Biochemist: The target is ADP-ribose pyrophosphatase YjhB, a NUDIX enzyme from Bacillota.

Target sequence: MELITEIYHGTIGIENSKENIKYEIRKAARAVLINENNKIAVLHVAKDNYYKLPGGGVEGNESIYETLSREVYEEVGSDIEVIDEIGIIFEYRDSFEQLQISYNYLCKTKGELIETEFTQSEIDHKFTLKWMSFDEAVKEIESYNGNKYVAKFISLRDLYILKETEKFLK

Starting minibinder: MSDARQFTADLFEAFSSLGVSARYIERLIASARRQGRSVIEVEFTRPPLGRLVLRVDFSGETASITAERKR

This is the structural model for those sequences.
């Protein structure tokens, strides 16, 4: 799987840290998920008013694929077919002393859609599932202009994922 | 084989995408084992961040990786 990009403080308009940092490494899996109507699954996080792709962190001893499948099932209510490997993103979240490594996949929905199984944190942040065209997804993710640290990383990361996805679409 | 080895393999893939050869890391591990060592460090430059240092500990049943950024 190839590198898409690295995101650090300077990339999101914050001064880079001058200190040595011992990172906690967090692996995550994420999907550009396309349904039968060629719409992309996007989550609206209403509390901080930003949009993100479905995905999340590896839990326990999960494989990357197990994480991907679980997160999409919880957040979208769908099983998946993996079509392609889009690439890897590194996020140097220095304020959290965290290095997040996202493994990003192009997927299609599989089977019937069911109700989502949002975690309590996702309910508290008012996650809602949206289906939109590829171009609409780019516009909504690109539109984030707030000041929330995590949302700045997420919005830029997911924009890079969508832009890279264009290479895999026919 | 334990799930923990698959967990480490994903990290090797990720850091290989930054240009650190997996073959190079394997050679370092093999050399360290011949010398009776169970840890290596791999350093590479990530402008503008500085240096990223990976510490690979292969003393246990599975390898573990930690990362430190140094200016």
């Amino acid at each position: 799987m190839e590198l898409i990009t690295e995101i650090y403080h300077g990339t999101i308009g914050i001064e880079n840290s001058k200190e040595n940092i011992k990172y906690e490494i967090r692996k995550a899996a994420r999907a550009v998920l396309i349904n039968e109507n060629n719409k992309i699954a996007v989550l609206h996080v209403a509390k901080d008013n930003y949009y993100k792709l479905p995905g999340g962190g590896v839990e326990g001893n999960e494989s990357i694929y197990e994480t991907l499948s679980r997160e999409v099932y919880e957040e979208v209510g769908s099983d998946i077919e993996v079509i392609d490997e889009i690439g890897i993103i590194f996020e140097y979240r220095d304020s959290f002393e965290q290095l997040q490594i996202s493994y990003n996949y192009l997927c299609k929905t599989k089977g019937e859609l069911i109700e989502t199984e949002f975690t309590q944190s996702e309910i508290d942040h008012k996650f809602t599932l949206k289906w939109m065209s590829f171009d609409e997804a780019v516009k909504e993710i690109e539109s984030y202009n707030g000041n929330k640290y995590v949302a700045k990383f997420i919005s830029l990361r997911d924009l890079y994922i969508l832009k890279e996805t264009e290479k895999f679409l026919k | 084989m334990s799930d923990a080895r698959q967990f480490t393999a994903d990290l090797f893939e990720a850091f290989s995408s930054l240009g650190v050869s997996a073959r190079y890391i394997e050679r370092l591990i093999a050399s360290a084992r011949r010398q009776g060592r169970s840890v290596i460090e791999v350093e590479f430059t990530r402008p503008p961040l500085g240096r990223l240092v990976l510490r690979v500990d292969f003393s246990g049943e599975t390898a573990s990786i930690t990362a430190e950024r140094k200016r």

Structural biologist: Every structure and effect here comes from comparing computed models, not from measurement.

Biochemist: Binder S17 rests against target L3, while A67 pairs backbones with target Y23 and touches I25. Is the predicted effect of S17D/A67L enhancing, neutral or detrimental?

Structural biologist: Strongly detrimental. L67 keeps the pairing and leans on Y23, but D17 finds no steady partner, and binder D10 loses its salt bridge to target K27. A charge beside hydrophobic L3 may be the problem.

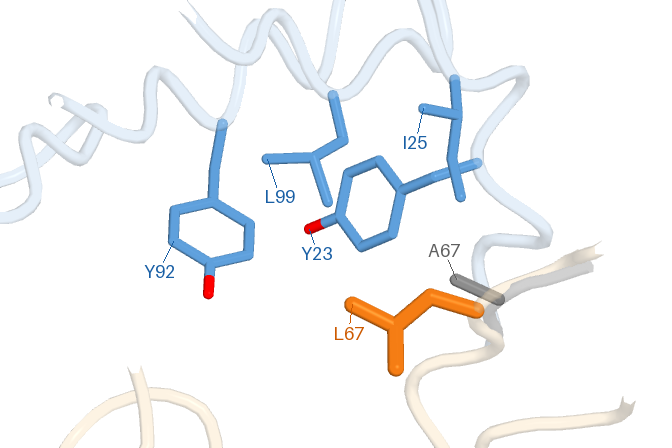
A67L near target Y23, I25 and L99, with the old side chain gray, the new one orange and target residues blue. Here and below, any dashes link polar atoms that lie close in one sampled model; the discussion ignores those that don't recur across predictions.

Biochemist: Binder E13 hydrogen-bonds to target M1's backbone, and L52 touches target Y23. R69 bonds to target S17, I21 and Y23 and forms a salt bridge with D94. Which way should E13N/L52Y/R69Y shift affinity?

Structural biologist: Sharply downward in the prediction, with no reliable docked arrangement. Tyrosine cannot replace arginine's charge, a plausible cause, though the three mutations aren't separated.

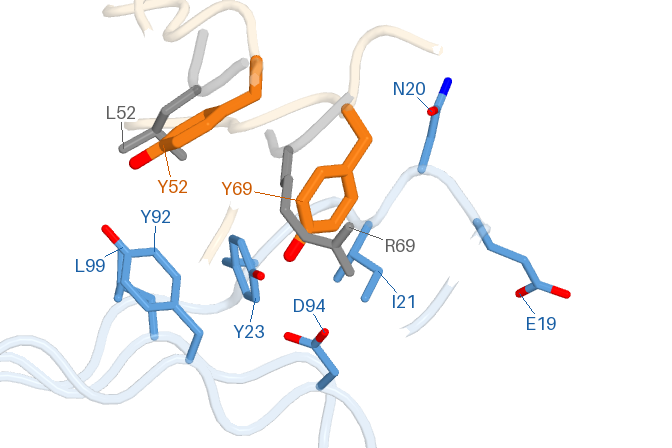
R69Y and L52Y overlaid on the parent's pose, near target I21, Y23 and D94.

Biochemist: Binder P48 lies against target Y8, and A67 against Y23 and I25. Is P48L/A67L predicted to bind more or less avidly than the parent?

Structural biologist: About equally, so the parent stays. L48 still meets Y8 and L67 reaches Y23 and L99, but binder A14 and L52 lose packing, perhaps cancelling any gain.

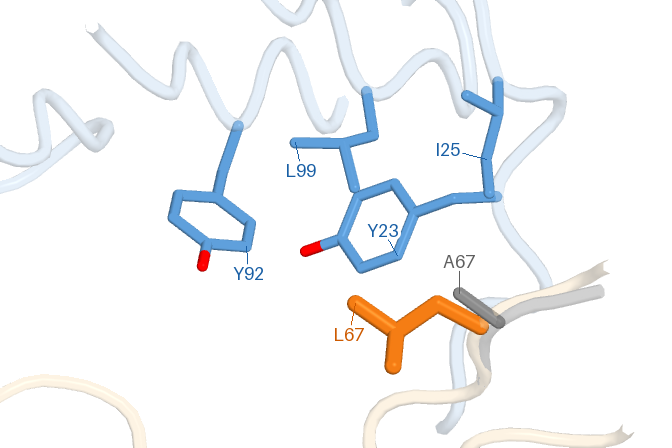
A67L among target Y23, I25, Y92 and L99.

Biochemist: In the binder's first helix, S2 and Q6 have no steady partners, and F7 touches target K27. Assume S2D/Q6R/F7H were introduced. Is binding predicted to drop?

Structural biologist: No, it's predicted to rise, and this becomes the parent. R6 bonds to target N61's backbone and touches S63, H7 adds a hydrogen bond to K27, and binder D3 now bonds to N61. D2 makes no lasting contact. Polar groups probably suit this polar patch, though no single mutation can take the credit.

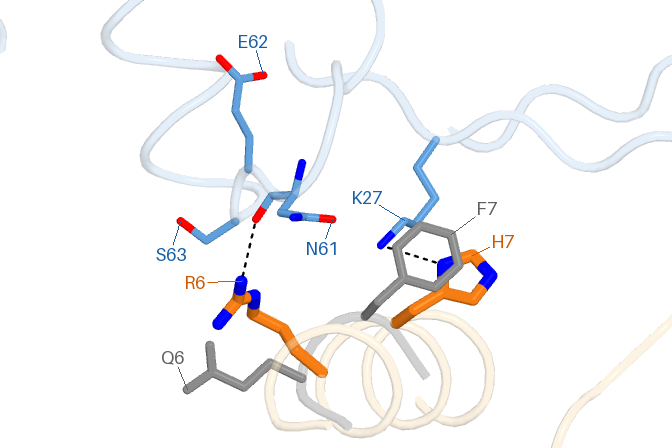
Q6R and F7H beside target K27, N61 and S63.

Biochemist: Binder A14 nestles against target I88, I101 and Y103. R71 touches target K18 and bonds through its backbone to N20. How would you rate A14T/R71K?

Structural biologist: Harmful, the models suggest. K71 preserves both contacts, whereas T14 trades its packing for a hydrogen bond to Y103. A branched, polar side chain may fit that hydrophobic spot poorly.

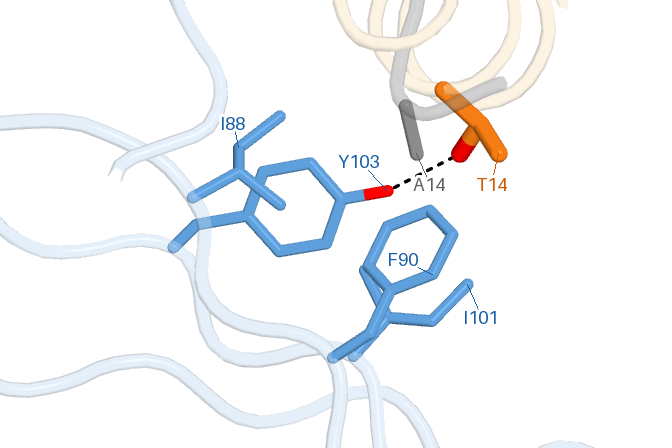
A14T facing target I88, F90, I101 and Y103.

Biochemist: Binder L52 touches target Y23 and Y92, and R69 links target S17, E19, I21, Y23 and D94. How do the predictions classify L52Y/R69D?

Structural biologist: Severely detrimental, with no convincing complex. Aspartate would face the like charge of D94, although L52Y may also contribute.

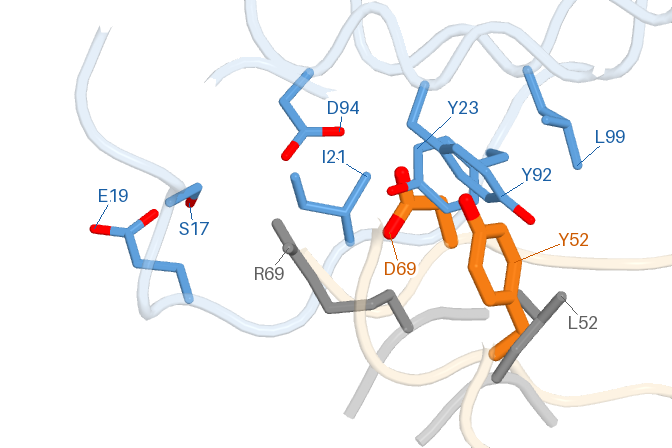
R69D and L52Y superposed on the parent's pose, near target E19, Y23 and D94.

Biochemist: Binder D3 hydrogen-bonds to target N61, and A67 now only pairs backbones with target Y23. In which direction does D3A/A67L move predicted affinity?

Structural biologist: Upward, giving a new parent. A3 still touches N61, L67 packs against Y23 and L99, and binder A14 regains target F90. Leucine may fill a hydrophobic gap, but its earlier mutants brought no gain, so D3A or the changed background probably matters too.

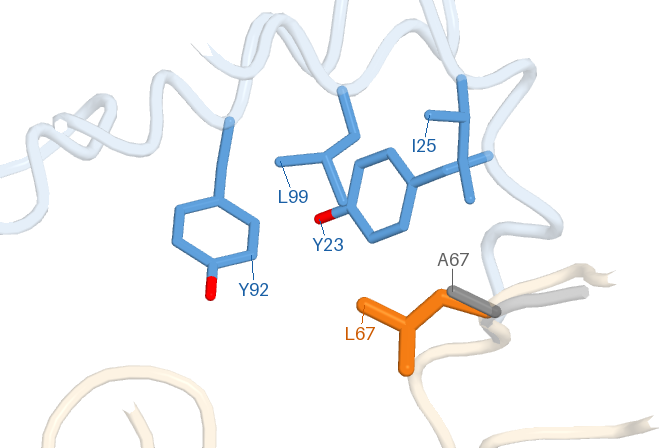
A67L with target Y23, I25, Y92 and L99.

Biochemist: Binder D10 forms a salt bridge with target K27, touches I64 and bonds through its backbone to Y103. L11 contacts target I25 and K27. Should D10E/L11I bind more or less avidly?

Structural biologist: Far less avidly, by prediction; the model cannot place it with confidence. Both changes conserve chemistry, so shape is the likely issue, either glutamate's length or isoleucine's branching.

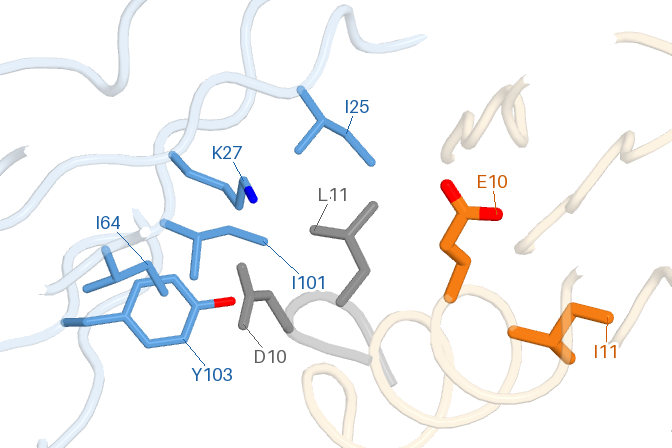
D10E and L11I laid over the parent's pose, near target I25, K27 and Y103.

Biochemist: Suppose L11I/E68D, again changing the binder residue beside target I25 and K27, and shortening the one against K22. Is binding predicted to drop?

Structural biologist: No, it's predicted to stay level, and the parent is retained. I11 keeps both contacts, while D68 only grazes target I21 and K22. That tolerance points to D10E as the likelier trouble in the previous mutant.

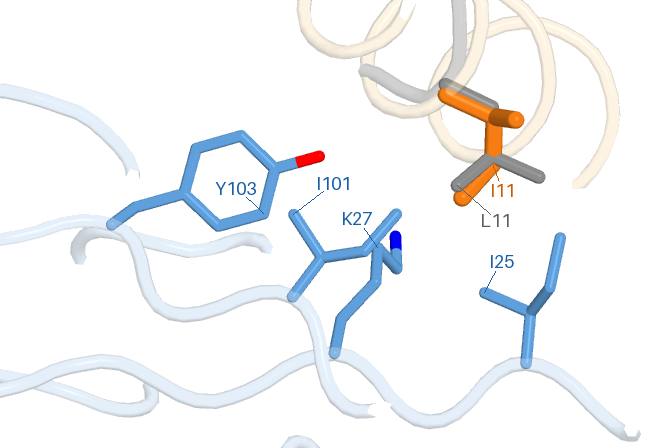
L11I next to target I25 and K27.

Biochemist: Binder D10 engages target K27, I64 and Y103, and P48 meets Y8. What's your rating of D10S/P48A?

Structural biologist: Neutral in the models, so neither is kept. S10 hydrogen-bonds to K27 and retains the backbone bond to Y103, and A48 still touches Y8. Compact size may matter more than charge at position 10.

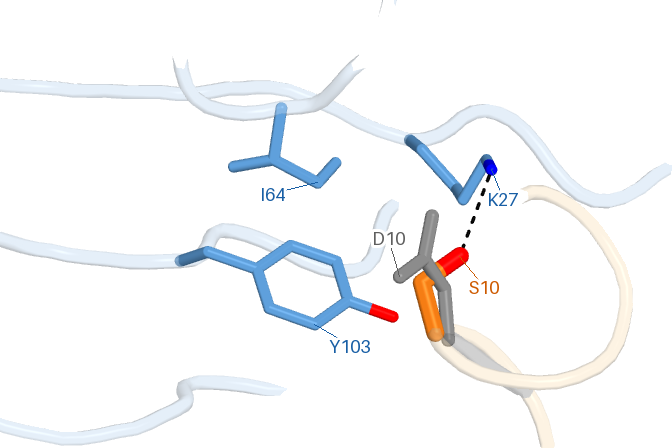
D10S with target K27, I64 and Y103.

Biochemist: Binder E68 lies along target K22, while R71 touches target E19 and bonds to N20. Enhancing, neutral or detrimental for E68L/R71L?

Structural biologist: Predicted to be highly detrimental, leaving no dependable pose. This stretch of target is polar and charged, so two leucines probably match it badly.

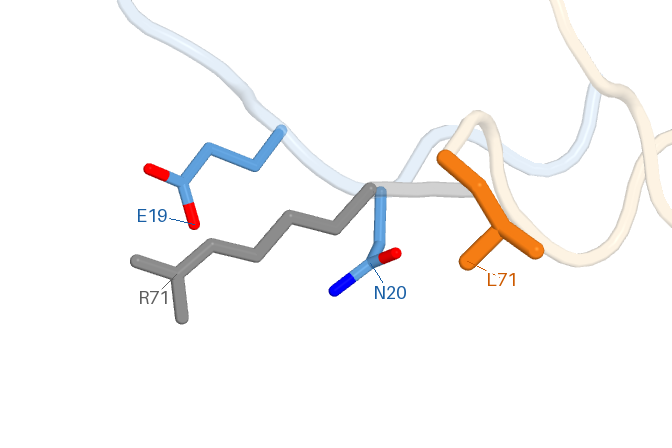
R71L placed on the parent's pose, beside target E19 and N20.

Biochemist: Binder E13 bonds to target M1 but sits near the like-charged E85. Binder S17 touches target L3, and L52 just brushes Y92. Where does E13Y/S17D/L52Q send affinity?

Structural biologist: Steeply downward, as modelled. Y13 adds packing on M1 and I88, D17 bonds to L3's backbone, and Q52 remains marginal, although binder L18 loses L3. These contacts hardly explain the fall, but both mutants carrying S17D fare badly, perhaps because the acid sits near target E2.

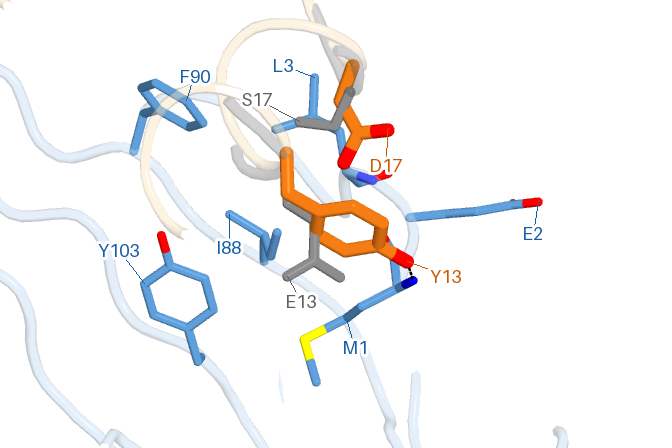
S17D and E13Y near target M1, E2, L3 and I88.

Biochemist: Binder H7 hydrogen-bonds to target K27, and R46 forms a salt bridge with target E6. Is H7F/R46G expected to bind more or less avidly?

Structural biologist: Much less avidly. F7 touches K27 without the hydrogen bond, and G46 loses E6 altogether. Either loss could matter, and glycine may also loosen the binder's first strand.

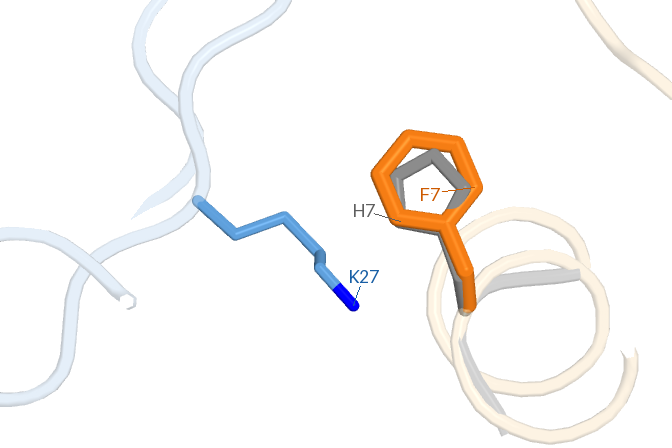
H7F against target K27.

Biochemist: Binder F15 packs against target I25 and F90, and L49 against Y8 and Y92. R69 holds target K18, I21, Y23 and D94. With F15Y/L49A/R69Q, is binding predicted to drop?

Structural biologist: Yes, heavily, and no trustworthy pose emerges. Each change has a plausible cost: a hydroxyl in a hydrophobic patch, less bulk against two tyrosines, and no charge for D94.

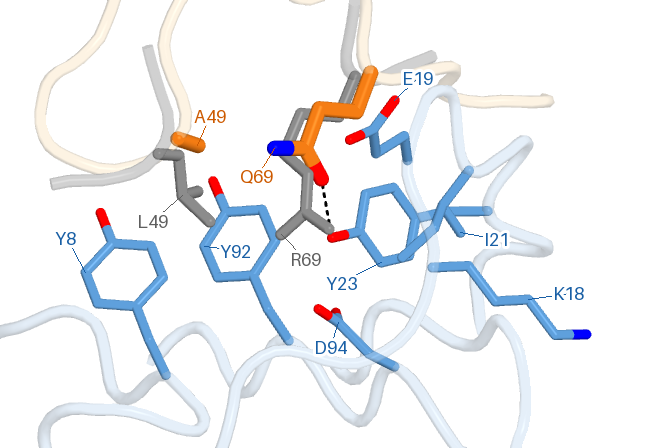
R69Q and L49A near target Y8, Y23, Y92 and D94.

Biochemist: Binder E13 bonds to target M1, L67 contacts target Y23 and L99, and R69 still pairs with D94. How does E13N/L67F/R69Y rate?

Structural biologist: Very harmful, in the prediction. N13 keeps its bond, and F67 packs against I25 and L99. Y69 retains the backbone pairing with I21 and touches Y23 and Y92, but loses the salt bridge and the bonds to K18 and Y23. Aromatic packing seems a poor substitute for that network.

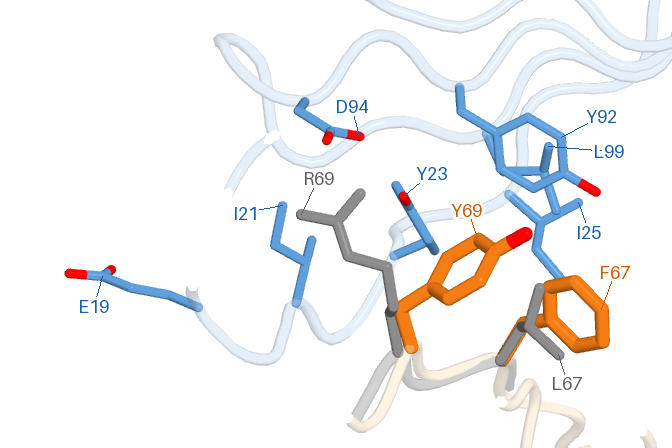
R69Y and L67F among target I21, Y23, I25, D94 and L99.

Biochemist: Which design comes out best overall?

Structural biologist: The one carrying S2D/D3A/Q6R/F7H/A67L, which has a confidently modelled interface and is predicted to bind better than the start.

Final sequence: MDAARRHTADLFEAFSSLGVSARYIERLIASARRQGRSVIEVEFTRPPLGRLVLRVDFSGETASITLERKR

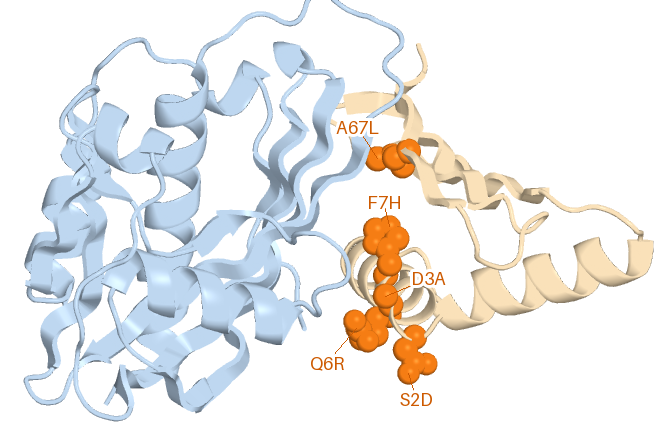
The final complex, with the target pale blue, the binder pale orange and side chains changed from the start as orange spheres.

Biochemist: So what does this target want from a binder?

Structural biologist: The predictions favor a helix that is polar at one end and largely hydrophobic further along. Binder R6 and H7 offer hydrogen bonds to target N61 and K27, and position 10 suits a short polar residue, aspartate or serine. Leucine or isoleucine at 11, a small alanine at 14, F15 and L18 cover the surface around target I25, F90, I101 and L3.

They also favor a strand pairing with target I21 and Y23, with leucine at 67 and arginine at 69 facing D94. Every mutant replacing R69 fares far worse, though each carries other changes. Binder R46 supplies a charge for target E6, and L49 packs against Y8 and Y92, while position 48 looks permissive.

Judging from combined mutations, the things to avoid are aspartate at 17, glutamate at 10, threonine at 14, leucines at 68 and 71 together, and stripping the polar partners from target K27, E6 and D94.